How does a small helical protein hold on to a surface made largely of leucine, valine, alanine and methionine? Such side chains offer no hydrogen bonds, so a binder must match their shape while accommodating the polar groups around them. Our target is an RCK C-terminal domain-containing protein, and our binder is a 91-residue minibinder. Every structure and binding effect here is predicted, and none is measured.

Target sequence: MRVRVEQTPLPGIGVRHDLVTNSGRTVGVVSHRNGRRDLVLYDVDDPDACLASIPLTDDEAAALADVLGASLMLGQLAGLRQQAAGLLTEQIAIPAGSMFVGRRMGDARARTRTGASIVAVLRDREVIASPGPSFVFEANDVVVVVGTRQGLDGVTAILAGDIGD

Starting binder: SAERRRRQRAQVRTAVNNGLDQLDGDGPDYREVREFLREAGRVLTNPESTFRDKFEVLQRLEAEVEKFAGNPDIAIILQSVAVVATLANSQ

Computed backbone of the complex, before any changes:
């Protein structure tokens, strides 16, 4: 379901964009012609009565948008972890003594051997998405893997050296 | 930053193309999923897409994983793309 955002020209001032929340409250942003913007909150019983008007700099508006967006993405990722019968998404650390440290991801043949897919690598607090078969593993890498429980266990075993080449 | 967003779009494009390459079956389910994935990829990699546009496509991608839960080959490909796209947009 998509919330409707209304746009209202404000002659001589700028434009207002607003929406009505599920609880019935109107929240909006007034964008002035001079580049200023105000975050506005209106009374539930009187949508013309402004309860709060908070001026935002460009940086503050960008930061607020980032916070809201990050919250939504975390929720989406959590839902994917619990989605589809039999499919899981897990983080698997490459063991310190793994024979795959310094080797290519393609050499593990994870998808072929287990059915599971390595979709990202976490390294030095960064996400390396969609690594190709020539990607070289390093110590302390954490792989993000999608697959069945059996497939994920297989990847763990491969990276630990419990299953031969 | 603009460079980070360009990198995010490139990561998603790679994941979508990899998923399309793996979807090599000939049945109507495979055709439907390839068409969906192409559309999803266009929205997710379009610099003109709003955050709302991209979030809605990610929600549809999650729903497609569930729709095809009975076909593990399709479901794992879709979930792999969904996870990458969500991670890329969370950077």
């Amino acid at each position: 379901m998509r919330v409707r955002v209304e746009q209202t020209p404000l002659p001589g001032i700028g434009v207002r964009h607003d929406l009505v929340t599920n609880s019935g409250r109107t929240v909006g942003v007034v964008s002035h012609r001079n580049g200023r913007r105000d975050l506005v909150l209106y009374d539930v019983d009187d949508p013309d009565a402004c309860l709060a008007s908070i001026p935002l700099t460009d940086d503050e508006a960008a930061a607020l948008a980032d916070v809201l967006g990050a919250s939504l993405m975390l929720g989406q990722l959590a839902g994917l972890r619990q989605q589809a019968a039999g499919l899981l998404t897990e983080q698997i650390a490459i063991p310190a003594g793994s024979m795959f440290v310094g080797r290519r991801m393609g050499d593990a043949r994870a998808r072929t051997r287990t059915g599971a897919s390595i979709v990202a690598v976490l390294r030095d607090r960064e996400v390396i998405a969609s690594p190709g078969p020539s990607f070289v593993f390093e110590a302390n890498d954490v792989v993000v893997v999608v697959g069945t429980r059996q497939g994920l266990d297989g990847v763990t075993a491969i990276l630990a050296g419990d299953i031969g080449d | 930053s603009a460079e980070r967003r360009r990198r995010q779009r490139a990561q998603v494009r790679t994941a979508v193309n990899n998923g399309l390459d793996q979807l090599d079956g000939d049945g109507p389910d495979y055709r439907e999923v390839r068409e969906f994935l192409r559309e999803a990829g266009r929205v997710l990699t379009n610099p003109e897409s709003t955050f709302r546009d991209k979030f809605e496509v990610l929600q549809r991608l999650e729903a497609e994983v569930e729709k095809f839960a009975g076909n593990p080959d399709i479901a794992i490909i879709l979930q792999s793309v969904a996870v990458v796209a969500t991670l890329a947009n969370s950077q």

All changes are made in the binder, and each variant is compared with its parent, the best design so far.

## Positions 14, 56 and 89

Q: What happens with lysine in place of Thr14, serine in place of Glu56 and tyrosine in place of Asn89?

A: The variant ranks higher and becomes the parent. In helix 1, Thr14 only rested against target Ser130, whereas the longer lysine also hydrogen-bonds to the backbone of target Ala129 and Ser130. Tyr89, like the asparagine, lies on target Met73. These changes may outweigh the loss of Glu56's salt bridge to target Arg2, though none is tested alone.

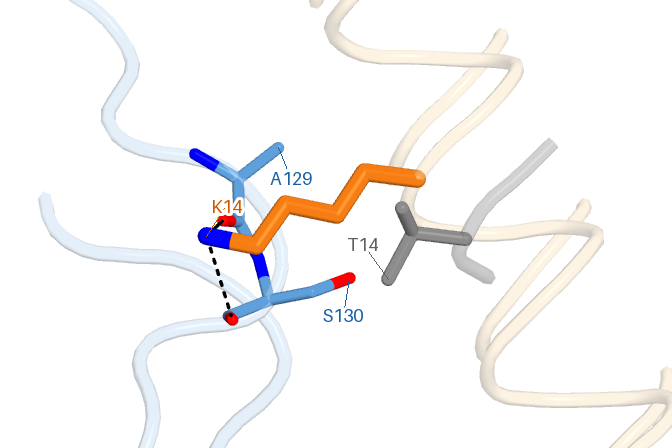
Lysine in place of Thr14 beside target Ala129 and Ser130, with the old side chain gray, the new orange and the target blue. Here and below, any dashes link polar atoms that lie close in one sampled model; only those that persist from model to model count as bonds in the text.

## Positions 5, 52 and 56

Q: What about valine in place of Arg5, valine in place of Arg52 and glutamine in place of Ser56?

A: This ranks lower. Arg5 paired with target Asp66, and Arg52, in helix 3, hydrogen-bonded to the backbone of target Val3. Valine's side chain can do neither, which may be the cost. Gln56 finds no lasting partner.

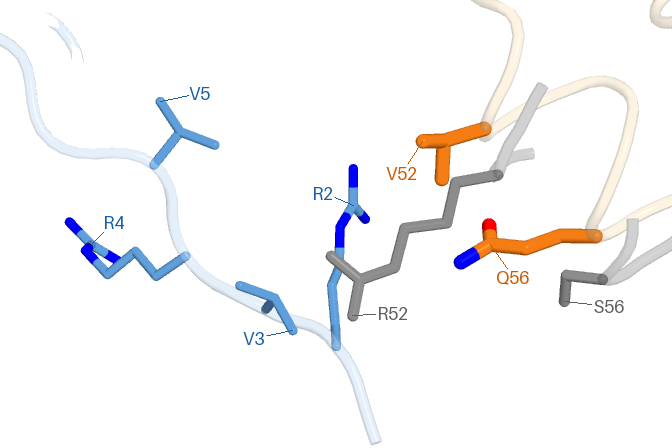
Valine in place of Arg52 and glutamine in place of Ser56, near target Arg2 and Val3.

## Positions 51, 55 and 83

Q: How does the binder fare with tyrosine in place of Phe51, tryptophan in place of Phe55 and isoleucine in place of Val83?

A: It ranks far lower. Tyr51 and Ile83 keep their predecessors' partners, while Trp55 holds target Leu72 but leaves target Gln76. The contacts scarcely explain so large a fall, although all these side chains grow, so crowding is possible.

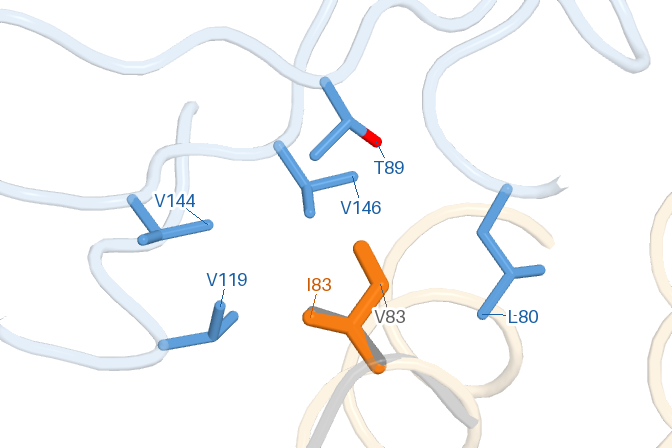
Isoleucine in place of Val83, among target Leu80, Thr89 and Val119.

## Positions 62, 66 and 79

Q: Suppose we put aspartate in place of Glu62, methionine in place of Glu66 and asparagine in place of Gln79?

A: The ranking is far lower. Asp62 still hydrogen-bonds to target Gln76 but no longer reaches target Leu80. Met66 stays on target Ala84, losing the packing and backbone hydrogen bond at target Ala85. Asn79 remains against target Leu87 and Val146, where a shorter amide probably offers less nonpolar surface.

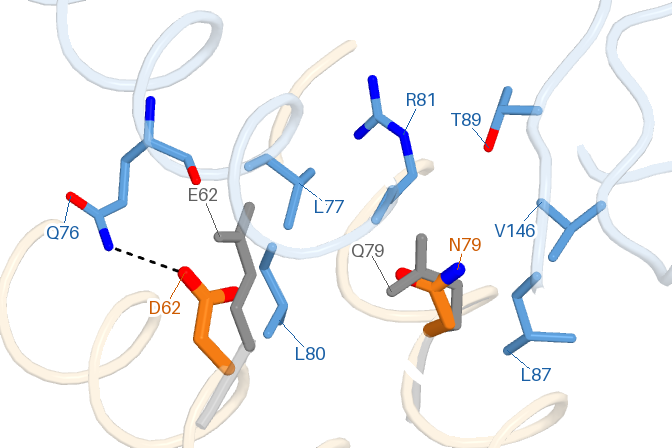
Asparagine in place of Gln79 and aspartate in place of Glu62, with target Gln76, Leu80, Leu87 and Val146.

## Positions 14, 76 and 91

Q: What follows from aspartate in place of Lys14, valine in place of Ile76 and glutamate in place of Gln91?

A: The variant ranks far lower. Short, acidic Asp14 cannot donate lysine's hydrogen bonds to the target backbone. In helix 4, Val76 trades target Ala116 and Val146 for Leu87, and terminal Glu91 only grazes target Val127, where glutamine packed. Any of these losses could contribute.

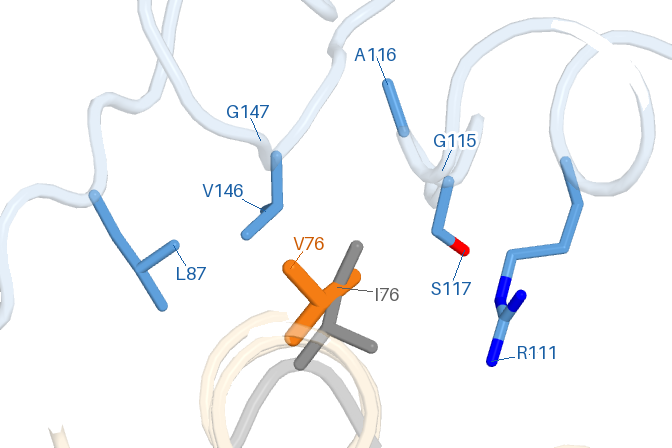
Valine in place of Ile76, near target Leu87, Ala116 and Val146.

## Positions 15, 76 and 89

Q: And leucine in place of Ala15, leucine in place of Ile76 and histidine in place of Tyr89?

A: These together rank far lower. Leu15 merely brushes target Ser130, as alanine did, and His89 stays on target Met73. Leu76 keeps target Val146 but exchanges Ala116 for Leu87. Isoleucine's branching may fit better here, but the contacts give no clear cause.

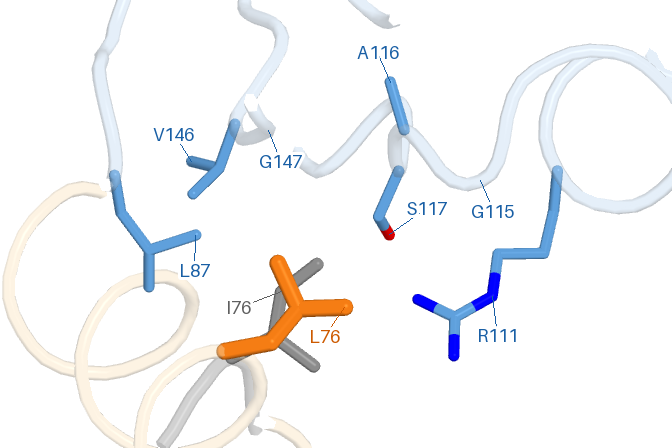
Leucine in place of Ile76, with target Leu87, Ala116 and Val146.

## Positions 52, 55 and 83

Q: Where do we land with valine in place of Arg52, tryptophan in place of Phe55 and histidine in place of Val83?

A: Far lower in the ranking. Val52 forfeits the hydrogen bond to target Val3, and Trp55 again leaves target Gln76. His83 keeps target Val119 but moves from Leu80 and Thr89 to Leu77 and Val144. Burying its polar ring among these hydrocarbon side chains is probably costly.

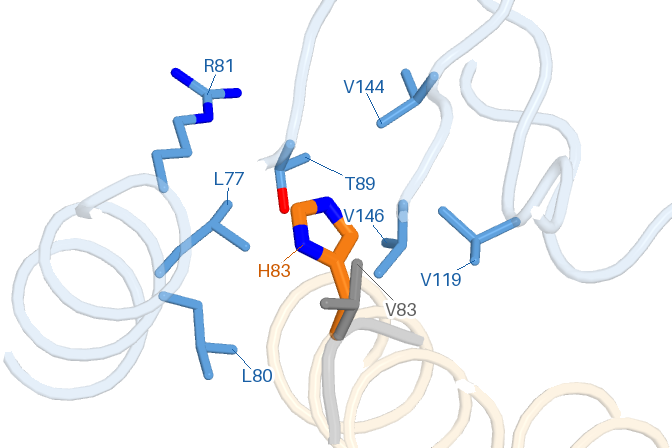
Histidine in place of Val83, among target Leu77, Val119 and Val144.

## Positions 76, 80 and 90

Q: What comes of tryptophan in place of Ile76, leucine in place of Ser80 and tyrosine in place of Ser90?

A: The variant ranks far lower, and no reliable bound arrangement emerges. In the parent, these helix 4 positions meet target Ala116 and Val146, Val119, and Met73 and Leu74, respectively. Enlarging them together may keep the helix from seating, but we have no trustworthy new contacts to check.

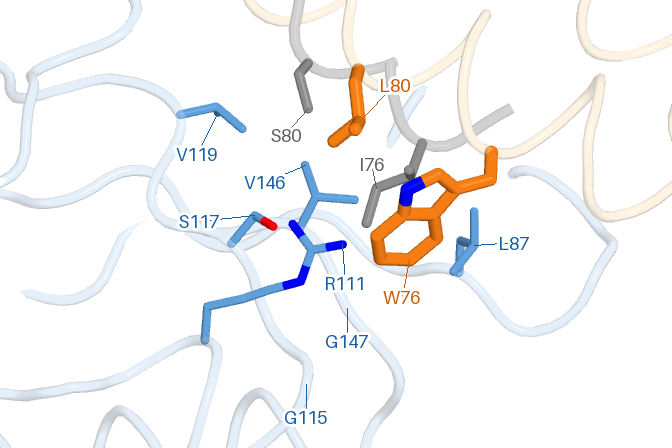
Tryptophan in place of Ile76 and leucine in place of Ser80, with target Val119 and Val146.

## Positions 1, 52 and 65

Q: How about histidine in place of Ser1, methionine in place of Arg52 and asparagine in place of Val65?

A: It ranks lower, and none of the new residues stays in touch with the target. Ser1 and Val65 had only glancing contacts, so Arg52 is the likelier loss. Methionine is long too, but cannot donate a hydrogen bond to the backbone of target Val3.

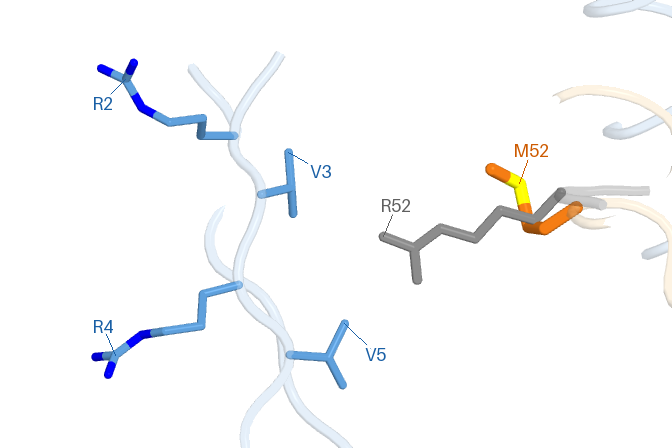
Methionine in place of Arg52, near target Arg2 and Val3.

## Positions 11, 58 and 66

Q: What if we use valine in place of Gln11, tryptophan in place of Leu58 and phenylalanine in place of Glu66?

A: The design ranks lower. Trp58 adds target Leu77 to its contact with Met73. However, Val11 only packs against target Val127, where glutamine bonded to the backbone, and Phe66 abandons target Ala84 and Ala85 for Leu80. The new nonpolar packing apparently does not repay the lost hydrogen bonds.

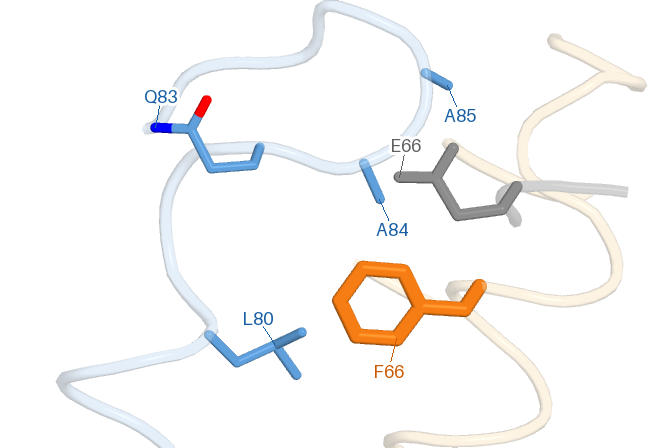
Phenylalanine in place of Glu66, with target Leu80, Ala84 and Ala85.

## Positions 14, 86 and 90

Q: What is the effect of serine in place of Lys14, serine in place of Thr86 and alanine in place of Ser90?

A: A lower ranking. Ser14 seems too short to bond to the target backbone. In helix 4, Thr86 touched target Met73, Gln76, Leu77 and Leu80, but serine, lacking the methyl group, retains only Leu77. Ala90 preserves the contacts with target Met73 and Leu74, making it the least likely cause.

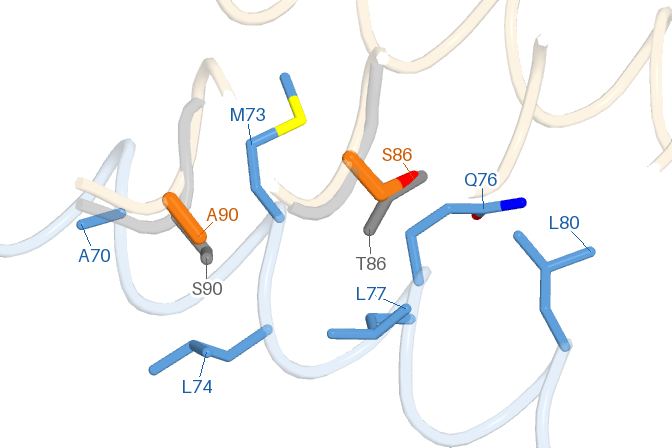
Serine in place of Thr86 and alanine in place of Ser90, against target Met73, Leu74 and Leu77.

## Positions 51, 55 and 62

Q: Now consider methionine in place of Phe51, tyrosine in place of Phe55 and tyrosine in place of Glu62. What results?

A: This combination ranks lower. Phe51 lay across target Gly69 and Met73, where glycine's lack of a side chain plausibly makes room for a flat ring. Met51 loses both. Tyr55 shifts from target Leu72 and Gln76 to Met73, while Tyr62 keeps target Leu80 but drops the hydrogen bond to Gln76.

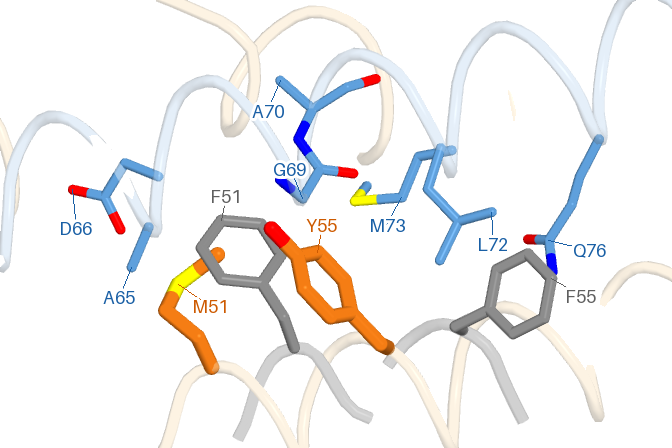
Methionine in place of Phe51 and tyrosine in place of Phe55, along target Gly69, Leu72, Met73 and Gln76.

## Positions 14, 52 and 89

Q: What do glutamine in place of Lys14, asparagine in place of Arg52 and methionine in place of Tyr89 do?

A: They leave the variant ranked lower. Gln14 bonds to the backbone of target Ser130 but not Ala129, Asn52 no longer reaches target Val3, and Met89 still meets target Met73. Both amides can donate hydrogen bonds, so length or positive charge may be what is missing.

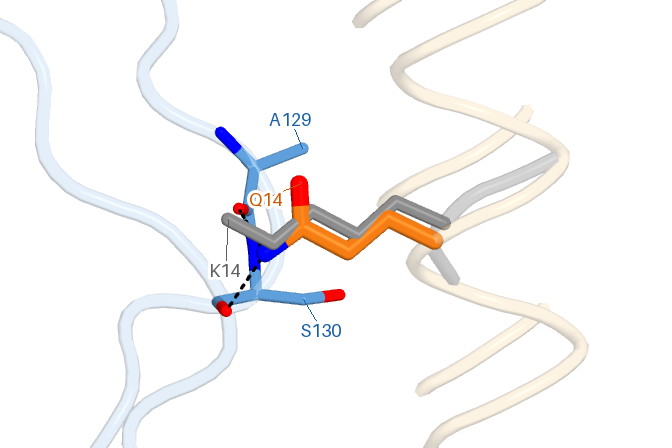
Glutamine in place of Lys14, beside target Ala129 and Ser130.

## Positions 5, 79 and 86

Q: What happens with histidine in place of Arg5, valine in place of Gln79 and tyrosine in place of Thr86?

A: The variant ranks higher and takes over as parent. Val79 sets pure hydrocarbon against target Leu87 and Val146, where glutamine brought a polar amide. Tyr86 meets the same target Met73, Gln76, Leu77 and Leu80 as threonine, presumably covering them more fully. Either could drive the gain, which comes although His5 gives up the salt bridge to target Asp66 and binder Glu62 loses its hydrogen bond to target Gln76.

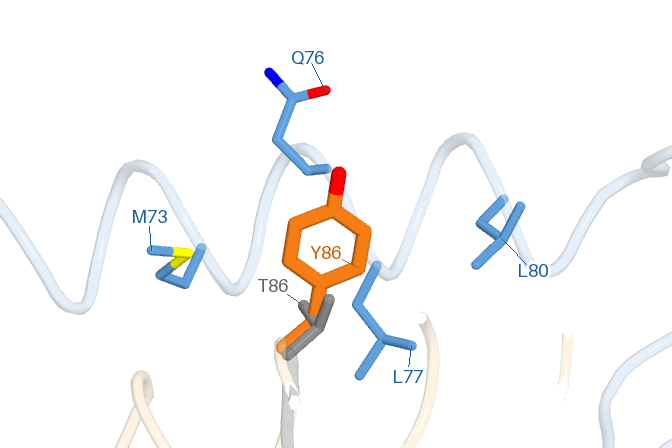
Tyrosine in place of Thr86, against target Met73, Gln76, Leu77 and Leu80.

## Positions 54, 55 and 86

Q: How do isoleucine in place of Lys54, tyrosine in place of Phe55 and threonine in place of Tyr86 compare?

A: The result ranks lower. Position 54 has no lasting target contact either way. Tyr55 keeps target Leu72 and Met73 but loses Gln76, and Thr86 falls short of target Leu80. That fits a benefit from the ring at 86, though the other changes prevent a clean test.

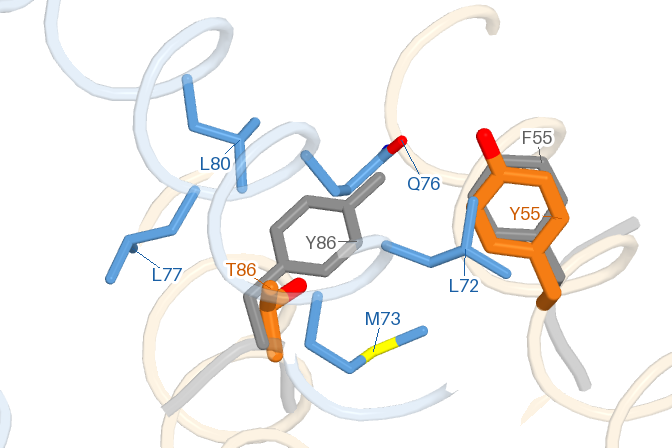
Threonine in place of Tyr86 and tyrosine in place of Phe55, with target Leu72, Met73, Gln76 and Leu80.

## What the target asks of a binder

The best design carries His5, Lys14, Ser56, Val79, Tyr86 and Tyr89. It ranks far higher than the start, and its interface is predicted with confidence.

Final binder: SAERHRRQRAQVRKAVNNGLDQLDGDGPDYREVREFLREAGRVLTNPESTFRDKFSVLQRLEAEVEKFAGNPDIAIILVSVAVVAYLAYSQ

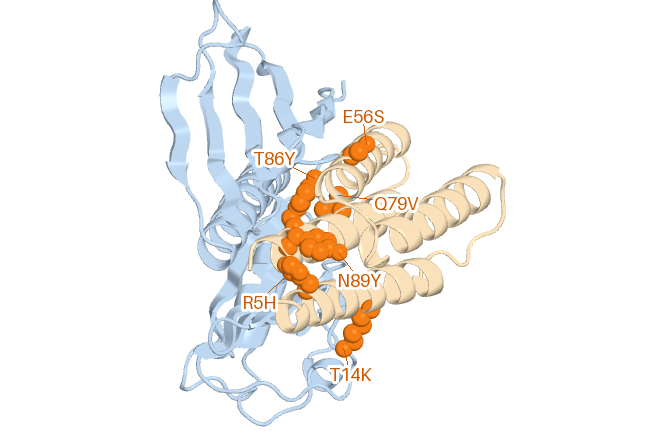
The final complex, with the target pale blue, the binder pale orange and side chains that differ from the start as orange spheres.

Because the changes come in groups, preferences at single positions are inferences. The predictions favor a closely fitted nonpolar face on binder helix 4: branched Ile76, Val79 and Val83, together with Leu87, against a target surface that includes Leu77, Leu87, Val119 and Val146. Binder Ser80 and Ser90 stay small, while Tyr86 and Tyr89 lie on the target helix bearing Met73. Binder Phe51 and Phe55 cover that helix too, and every variant replacing either ranks lower.

Around this core, the predictions favor long hydrogen-bond donors that reach the target's backbone: binder Gln11 to target Val127, Lys14 to Ala129 and Arg52 to Val3. The salt bridges from binder positions 5 and 56 appear dispensable. Avoid shortening those donors or making them nonpolar, putting a polar ring at binder position 83, or enlarging positions 76, 80 and 90 together.